# Variants of a nanobody designed against a SpoU-type methyltransferase

The target is a tRNA/rRNA methyltransferase SpoU type domain-containing protein.

Target sequence: MPDVLRTARRVVVMESVNDHTNIGAIFRSAAALGMDAVLLSPDCADPLYRRSVKVSMGAVFSVPYARLDIWPQGLEAVREAGFRLLALTPGEKARSLDEVAPHRMDRVALMLGAEGAGLSRRALAAADEWVRIPMSHGVDSLNVGAAAAVAFYAVATGRPRE

Starting nanobody (VHH), numbered sequentially rather than by an antibody scheme: EVQLVESGGGVVQPGRSLRLSCAASGFTLSDHDIHWVRQAPGKGLEWIGNIDPDGDTDFNPSLKSLVTISRDDSTNTLYLQMNSLRAEDTAIYYCAKEGPPDSPPGGEWHKIYWGKGTLVTVSS

Predicted structure:
Amino acid sequence: MPDVLRTARRVVVMESVNDHTNIGAIFRSAAALGMDAVLLSPDCADPLYRRSVKVSMGAVFSVPYARLDIWPQGLEAVREAGFRLLALTPGEKARSLDEVAPHRMDRVALMLGAEGAGLSRRALAAADEWVRIPMSHGVDSLNVGAAAAVAFYAVATGRPRE
Amino acid sequence: EVQLVESGGGVVQPGRSLRLSCAASGFTLSDHDIHWVRQAPGKGLEWIGNIDPDGDTDFNPSLKSLVTISRDDSTNTLYLQMNSLRAEDTAIYYCAKEGPPDSPPGGEWHKIYWGKGTLVTVSS
């Protein structure tokens, strides 16, 4: 078990995010909002690609990351480390992030899917809960980078809530 | 064995220029993307810029007018030129290269080869 997972409380998991700009934006947001580590599915774009490094403003050097070779079965190590897996999806069965209140959970792994297709059925089946960002009329999705930033804020530790 | 050794740091007055070097051994610089990164006292890492195998450079937008990156392939050495230095440029400066990716599922985290760093202090 990697030493990073033993001390981490907030982990980001990405499936099939293969746009270098989106990878860079997600890493920048992850660093800014206190995510401890990033895990990538095998087909995600390389975070050290030049476009991703520039977009992230070098955050790829600050946030530990690893690529999983076996997807989604590699997530079992994350679950065994005590993480609750939250799948970000717009589906009707997903609970609102406001209702789930994930900032109160001990260890959270937040799963993000590809632009458009989202998380695969196999990835969704591996999750402990399905969560969504509540949205206003006329909008049914966000760019994956924007969705990531909103979700990272919602899961972040240390938020005062009495 | 892959090594990166930075040099050229020291105490410099504000407004002056300074050129840092990164000597590489164990690999050919022009085969890789190489980055300059700095860390001010008590702060996180700040990416300065990079150079790719074709010699194309890219920079942190906040530093773009103050820095240039160049490479001498005959000596396998990377350079960072910094102009109009300010007190906030005081930092340890590193060059960095991507290491081999890990393969095992749930296994080893991605590695970066770092140099030892060279300290630049901008002080009157």
């Amino acid at each position: 078990m990697p030493d990073v997972l033993r001390t981490a409380r907030r982990v980001v998991v990405m499936e099939s995010v293969n746009d270098h700009t989106n990878i860079g934006a997600i890493f920048r947001s992850a660093a800014a909002l206190g995510m401890d580590a990033v895990l990538l599915s095998p087909d995600c774009a390389d975070p050290l690609y030049r476009r991703s490094v520039k977009v992230s403003m070098g955050a790829v050097f600050s946030v530990p990351y690893a690529r999983l070779d076996i997807w989604p079965q590699g997530l079992e190590a994350v679950r065994e480390a005590g993480f609750r897996l939250l799948a970000l999806t717009p589906g009707e069965k997903a609970r609102s992030l406001d209702e789930v209140a994930p900032h109160r959970m001990d260890r959270v792994a937040l799963m993000l899917g590809a632009e458009g297709a989202g998380l695969s059925r196999r990835a969704l089946a591996a999750a402990d809960e399905w969560v969504r960002i509540p949205m206003s009329h006329g909008v049914d999705s966000l760019n994956v980078g924007a969705a990531a930033a909103v979700a990272f804020y919602a899961v972040a530790t240390g938020r005062p809530r009495e | 064995e892959v090594q990166l050794v930075e040099s050229g740091g020291g105490v410099v007055q504000p407004g002056r220029s300074l050129r840092l070097s990164c000597a590489a051994s164990g690999f050919t610089l022009s085969d890789h993307d190489i980055h300059w990164v700095r860390q001010a006292p008590g702060k996180g890492l700040e990416w300065i810029g990079n150079i790719d195998p074709d010699g194309d450079t890219d920079f942190n937008p906040s530093l773009k007018s103050l820095v240039t990156i160049s490479r001498d392939d005959s000596t396998n050495t990377l350079y960072l030129q910094m102009n109009s230095l300010r007190a906030e440029d005081t930092a340890i400066y590193y060059c960095a290269k991507e290491g081999p990716p890990d393969s095992p599922p749930g296994g080893e985290w991605h590695k970066i080869y770092w140099g030892k760093g060279t300290l630049v202090t901008v002080s009157s």

All structures and outcomes here are computational: prediction, not an assay, decides each verdict.

## p.Asn50Asp and p.Gly107Leu

With p.Asn50Asp and p.Gly107Leu installed, the nanobody is predicted to be a superior binder. In CDR2, Asn50 only grazes target Arg50, whereas Asp50 forms a salt bridge with it. In CDR3, Gly107 has no lasting contact, but Leu107 packs against target Ala66 and Leu68, and the backbone of binder Gly106 gains a hydrogen bond to target Asp69. Charge pairing and hydrophobic burial may both contribute. This mutant becomes the parent sequence, on which changes are built and against which they are judged.

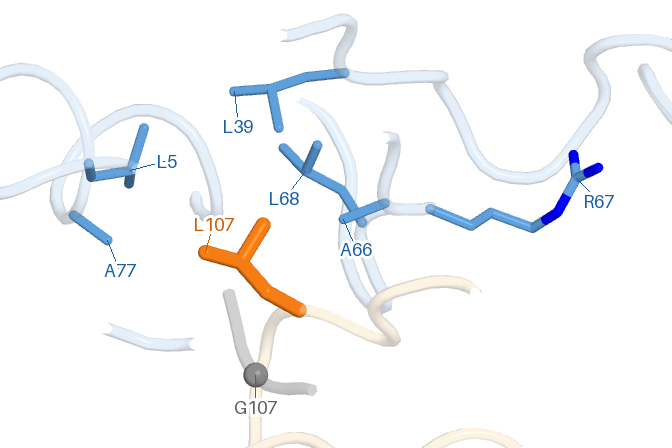
The p.Gly107Leu change near target Ala66 and Leu68, with the old residue gray, the new side chain orange and target residues blue. These views use one predicted model apiece and draw its polar contacts as dashes; some don't hold up in repeat predictions, and the text doesn't count them.

## p.Leu107Tyr and p.Trp109Gly

Together, p.Leu107Tyr and p.Trp109Gly likely make a far poorer binder than the parent sequence. The mutant cannot be placed reliably on the target. In the parent, binder Trp109 covers a largely hydrophobic target patch including Val4, Leu5, Leu39, Pro64 and Tyr65. Losing the indole is a plausible cause, although the bulkier Tyr107 may also fit badly. Neither change is kept.

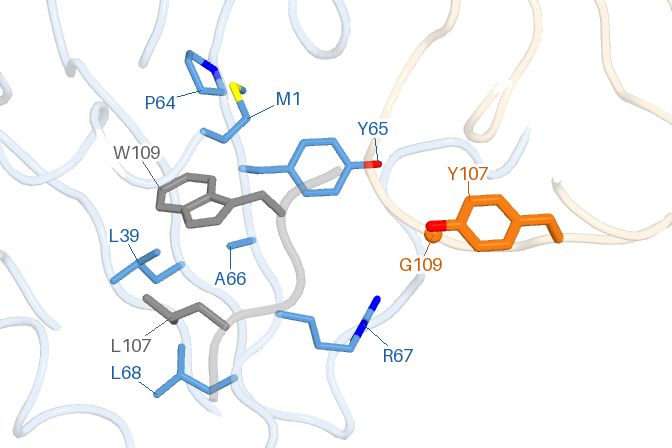
The p.Trp109Gly and p.Leu107Tyr changes laid onto the parent's pose, near target Leu39, Tyr65, Ala66 and Leu68.

## p.His110Ser

For p.His110Ser, the prediction is essentially no change in binding. Binder Ser110 keeps the backbone-to-backbone hydrogen bond and packing with target Tyr65, but lacks the histidine's contact with target Leu48. Binder Asp58 also stops packing against target Arg50. The imidazole appears dispensable, though the parent sequence stays as it is.

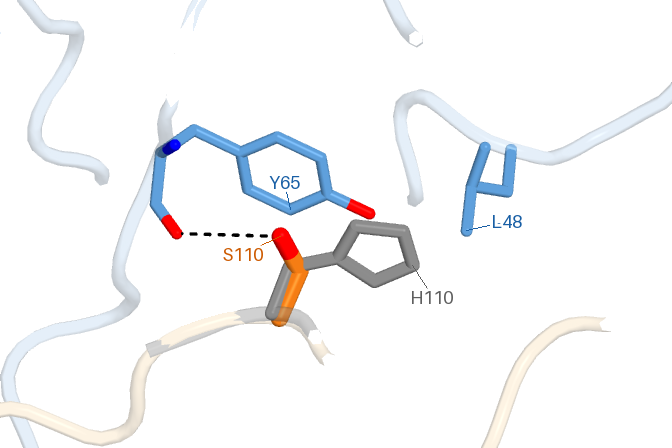
The p.His110Ser change beside target Leu48 and Tyr65.

## p.Asp58Glu and p.Ile112Leu

For the mutant carrying p.Asp58Glu and p.Ile112Leu, predicted affinity falls sharply. In the parent, binder Asp58 forms a salt bridge with target Lys54, and binder Ile112 rests against target Phe61. The mutant yields no trustworthy complex. Both changes preserve chemical class, so side-chain length or branching may matter at one or both sites. They are discarded.

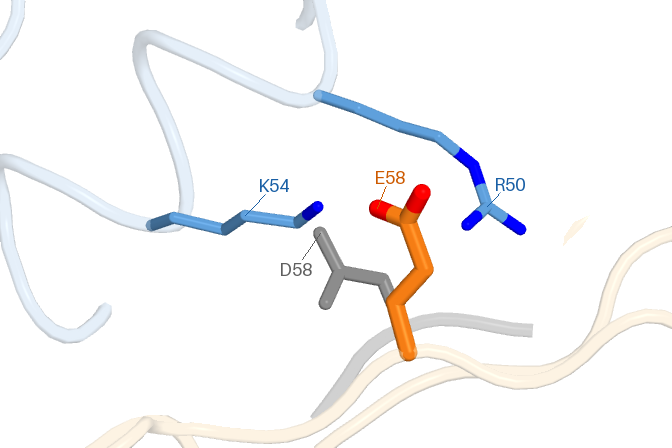
The p.Asp58Glu change beside target Arg50 and Lys54.

## p.Ile51Glu and p.His110Leu

With p.Ile51Glu and p.His110Leu installed, the nanobody is expected to be an inferior binder. Binder position 51 only brushes target Arg50 with either residue. Binder Leu110 keeps the packing against target Leu48 and Tyr65 and the backbone pairing, but loses the histidine's additional hydrogen bond to Tyr65. The cost could arise there or from putting a charge at a normally inward-facing CDR2 position. Neither change is retained.

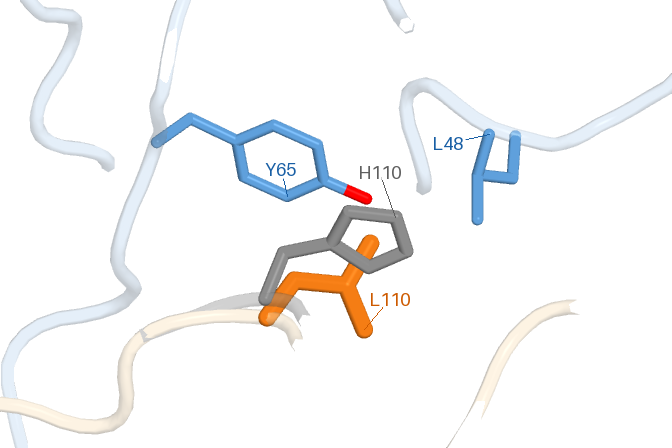
The p.His110Leu change beside target Leu48 and Tyr65.

## p.Asp102Glu

The p.Asp102Glu mutant is predicted to be on par with the parent sequence. Neither acid makes a persistent target contact from this CDR3 position, so the extra methylene probably has little to affect. The change is not adopted.

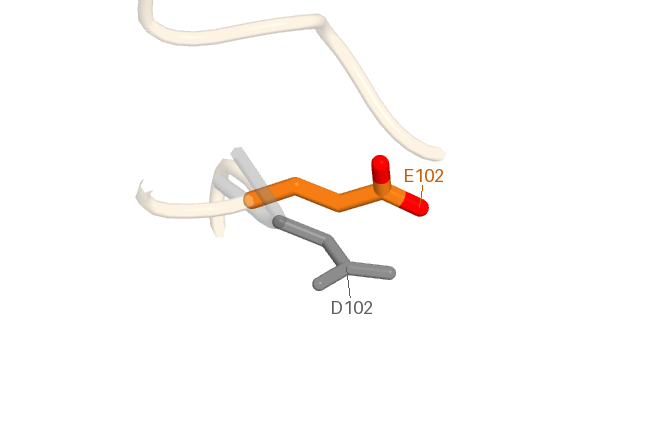
The p.Asp102Glu change, with no target residue close enough to draw.

## p.Ile51Tyr and p.Asp58Tyr

For p.Ile51Tyr with p.Asp58Tyr, the prediction is worse binding. Binder Tyr51 has no stable target contact, while Tyr58 still packs against target Arg50 but loses the salt bridge to target Lys54. The binder also loses its Asp50 salt bridge, Asp52 packing and Asp56 backbone hydrogen bond, all with target Arg50. Disruption of this polar network probably explains the decline, and both changes are dropped.

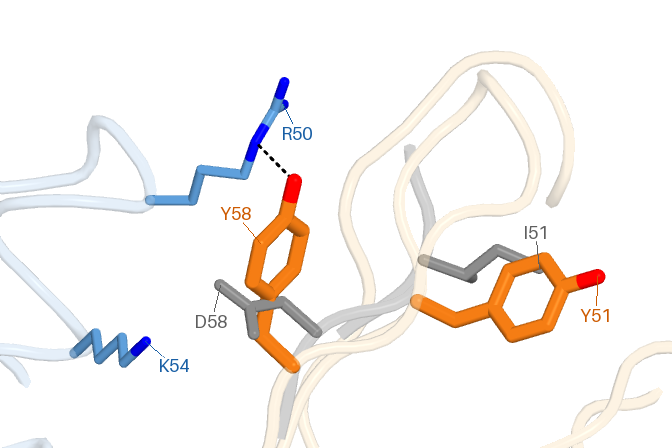
The p.Asp58Tyr and p.Ile51Tyr changes near target Arg50 and Lys54.

## p.Asp52Pro and p.Phe59Tyr

For the mutant carrying p.Asp52Pro and p.Phe59Tyr, computed affinity stays level. Binder Pro52 packs against target Arg50 without the former salt bridge, and binder position 59 still only skims target Lys54. Binder Pro61 leaves target Met57, while binder Glu98 no longer sits near the like-charged target Asp46. Relieved repulsion might offset the losses. The parent sequence is unchanged.

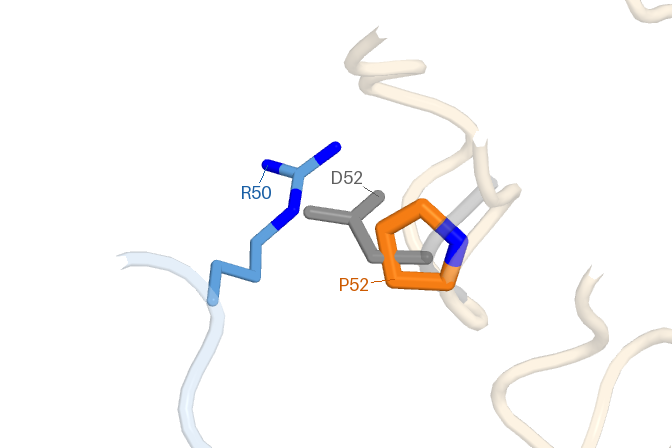
The p.Asp52Pro change beside target Arg50.

## p.Gly106Lys and p.Ile112Val

With p.Gly106Lys and p.Ile112Val installed, the nanobody is predicted to be a greatly inferior binder. No dependable bound arrangement emerges. In the parent, binder Gly106 hydrogen-bonds to target Asp69 through its backbone, perhaps in a conformation that lysine adopts poorly despite its complementary charge. Alternatively, the shorter Val112 may fall short of target Phe61. Neither change is kept.

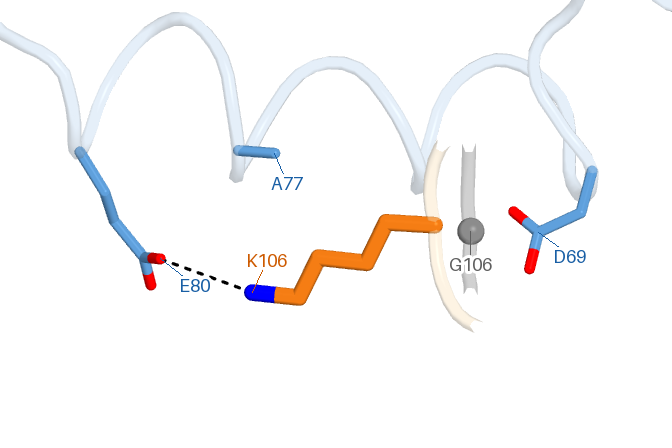
The p.Gly106Lys change near target Asp69, Ala77 and Glu80.

## p.Thr57Tyr

The p.Thr57Tyr mutant is expected to bind on par with the parent sequence. Threonine and tyrosine both make only marginal contact with target Arg50, so the ring seems to add little. Binder Trp47 and Pro61 lose their packing against target Gly58 and Met57, respectively, at no evident cost. The change is not carried forward.

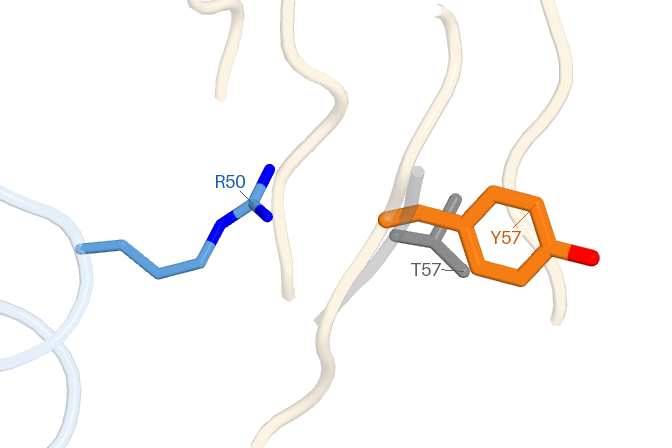
The p.Thr57Tyr change near target Arg50.

## p.His110Gly

For p.His110Gly, the prediction is better binding. Binder Gly110 keeps only the backbone pairing with target Tyr65. Binder Ile112 now reaches target Leu48, and binder Asp33 and Asp50 pack against target Arg50. Binder Trp47, Asp58 and Trp109 lose contact with target Gly58, Arg50 and Leu39, respectively. Since serine gives no gain, removing the side chain entirely may be what lets the interface resettle. This mutant becomes the parent sequence.

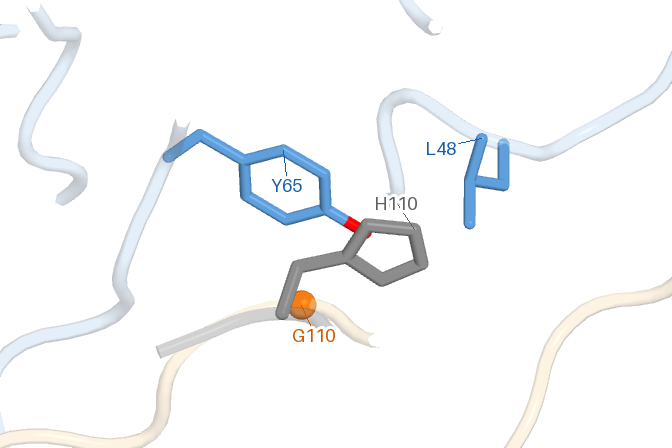
The p.His110Gly change beside target Leu48 and Tyr65.

## p.Trp109Val

For the p.Trp109Val mutant, predicted affinity falls steeply. Binder Trp109 spans target Val4, Leu5, Pro64, Tyr65 and Ala66, whereas the valine mutant has no reliable placement. This single change suggests that hydrophobicity alone is insufficient, because a small branched side chain cannot cover the same surface as an indole. Trp109 stays.

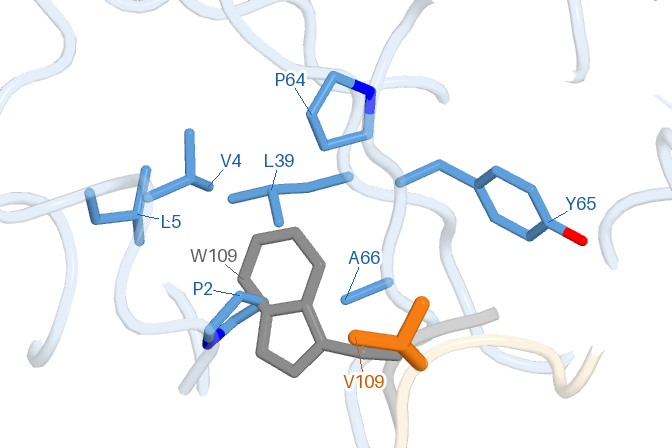
The p.Trp109Val change among target Val4, Leu5, Pro64, Tyr65 and Ala66.

## p.Phe59Tyr and p.Pro104Thr

With p.Phe59Tyr and p.Pro104Thr installed, the nanobody is predicted to be a superior binder. The contacts do not explain this: binder position 59 still only grazes target Lys54, and position 104 has no lasting contact before or after. Replacing proline could relax CDR3, but neither change is tested alone. Both enter the parent sequence.

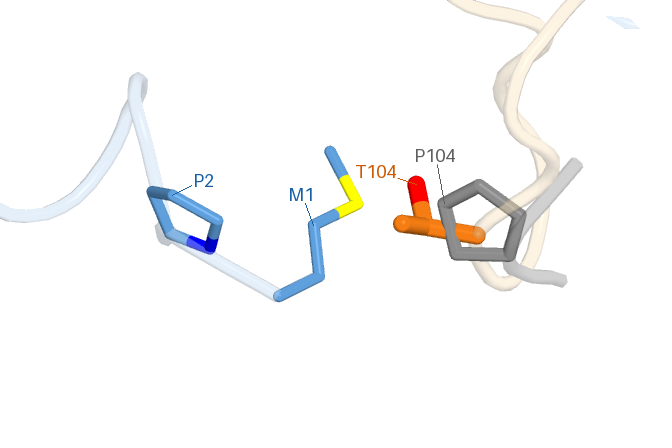
The p.Pro104Thr change near target Met1 and Pro2.

## p.Asp56Gly and p.Thr104Leu

Together, p.Asp56Gly and p.Thr104Leu are expected to make a poorer binder than the parent sequence. Binder Gly56 keeps the backbone hydrogen bond to target Arg50. Binder Leu104 gains packing against target Pro2, and binder Trp109 trades target Met1 for Pro2. These contacts offer no clear cause, though losing an acid near the arginine or loosening CDR2 could contribute. Both changes are dropped.

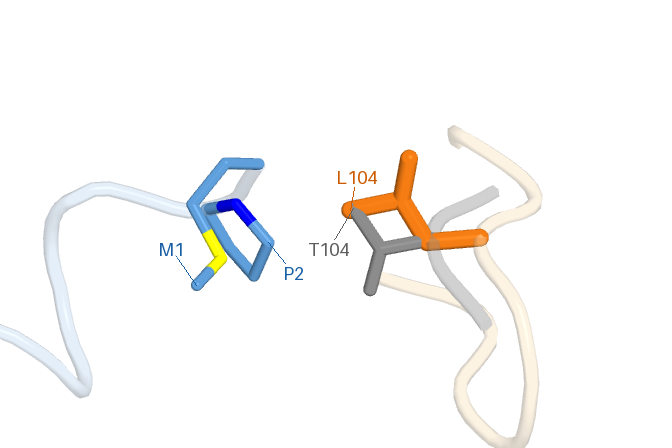
The p.Thr104Leu change near target Met1 and Pro2.

## p.Leu107Asp and p.Glu108Pro

For p.Leu107Asp with p.Glu108Pro, the prediction is far worse binding. No credible complex is obtained. In the parent, binder Leu107 lies against target Ala66 and Leu68, and binder Glu108 pairs backbones with target Arg67. Aspartate would bring charge to a nonpolar surface, and proline lacks the amide hydrogen used in strand pairing. Either could outweigh removing Glu108's charge from beside target Asp69. Neither is kept.

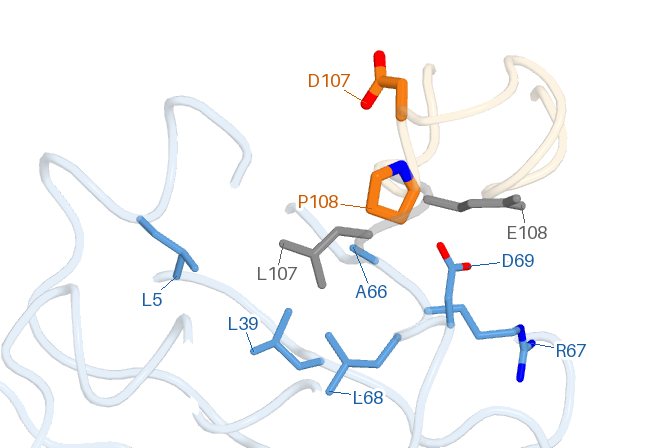
The p.Glu108Pro and p.Leu107Asp changes along target Ala66, Arg67, Leu68 and Asp69.

## p.Asp58Glu and p.Trp109Phe

For the mutant carrying p.Asp58Glu and p.Trp109Phe, modelled affinity falls sharply. Binder Glu58 keeps the salt bridge to target Lys54, though its packing shifts to target Arg50. Binder Phe109 touches target Met1, Pro2 and Ala66 but loses Val4, Leu5, Pro64 and Tyr65. Reduced coverage is a likely cause, yet Glu58 appears in two strongly disfavored mutants and may share responsibility. The parent sequence stands.

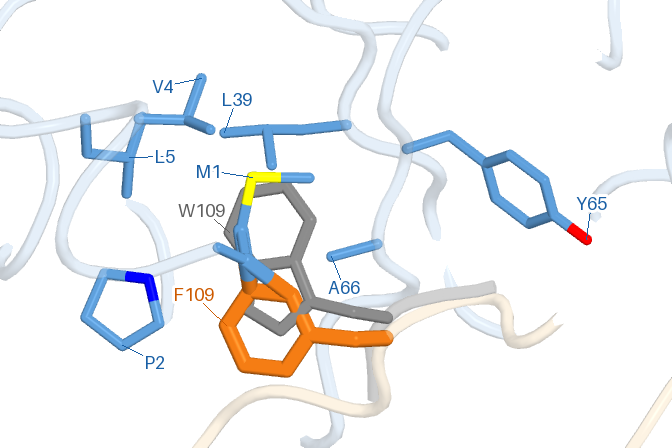
The p.Trp109Phe change among target Met1, Pro2, Val4, Leu5, Tyr65 and Ala66.

## p.Thr104Val

With p.Thr104Val installed, the nanobody is predicted to be an equivalent binder. Unlike threonine, valine packs against target Pro2. Leucine makes the same contact in a less favored mutant, so touching this end of the target seems to be worth little. Thr104 is retained.

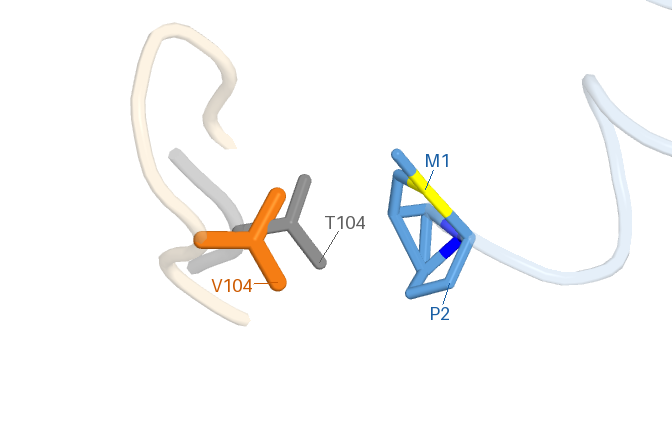
The p.Thr104Val change near target Met1 and Pro2.

## p.Asp58Tyr

On its own, p.Asp58Tyr is expected to give a poorer binder than the parent sequence. Binder Tyr58 leans on target Arg50 and gives up both packing and the salt bridge with target Lys54. Binder Asp33 also leaves target Arg50, while binder Trp109 regains target Leu39. Together with the earlier Tyr58 mutant, this suggests that the charge pair matters. Asp58 stays.

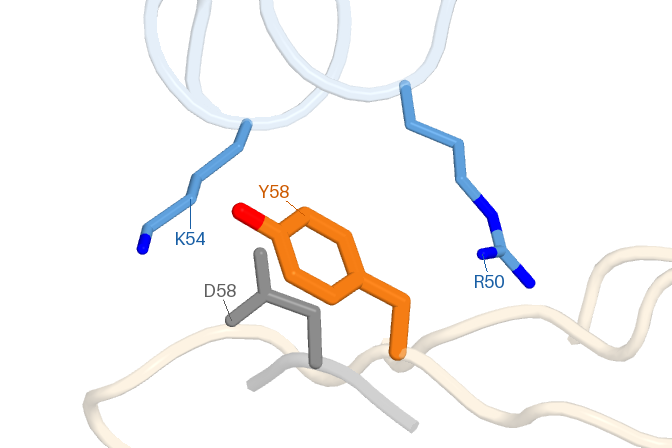
The p.Asp58Tyr change beside target Arg50 and Lys54.

## The final design and what the predictions favor

The best design carries p.Asn50Asp, p.Phe59Tyr, p.Pro104Thr, p.Gly107Leu and p.His110Gly. It is predicted to bind far better than the starting nanobody, with a confidently modelled interface.

Final sequence: EVQLVESGGGVVQPGRSLRLSCAASGFTLSDHDIHWVRQAPGKGLEWIGDIDPDGDTDYNPSLKSLVTISRDDSTNTLYLQMNSLRAEDTAIYYCAKEGPPDSTPGLEWGKIYWGKGTLVTVSS

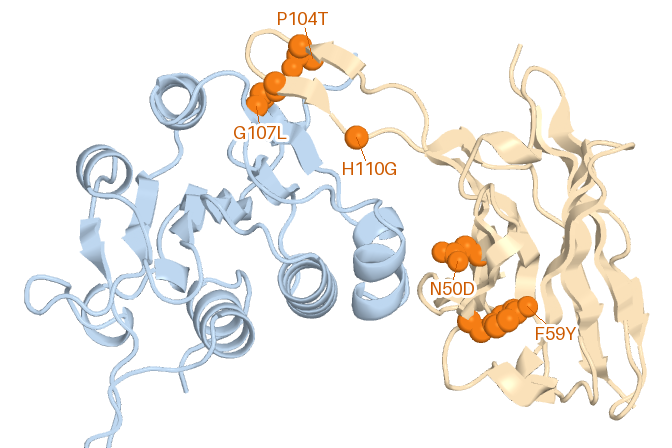
The whole final complex, with the target pale blue, the binder pale orange and side chains that differ from the start as orange spheres.

The predictions favor a CDR3 whose Gly106, Glu108 and Gly110 pair backbones with target Asp69, Arg67 and Tyr65, respectively. Between them, binder position 109 needs the broad ring of tryptophan, and leucine at 107 suits target Ala66 and Leu68. Glycine is the best residue tried at 110.

In CDR2, they favor acids facing the target's basic helix: Asp50 and Asp52 toward target Arg50, and Asp58 toward target Lys54, although Asp52 appears replaceable. Binder His35, Val37, Leu45, Ile112 and Trp114 surround target Phe61, with binder Trp47 against target Val53, Lys54 and Met57. Of these largely nonpolar binder residues, only Ile112 is varied.

The predictions disfavor shrinking binder Trp109 or replacing Asp58 with tyrosine. Paired changes also argue, less directly, against glutamate at 58, charge at 106 or 107, proline at 108 and even conservative replacements of Ile112. Single changes at the peripheral binder positions 57, 102 and 104 bring no predicted gain.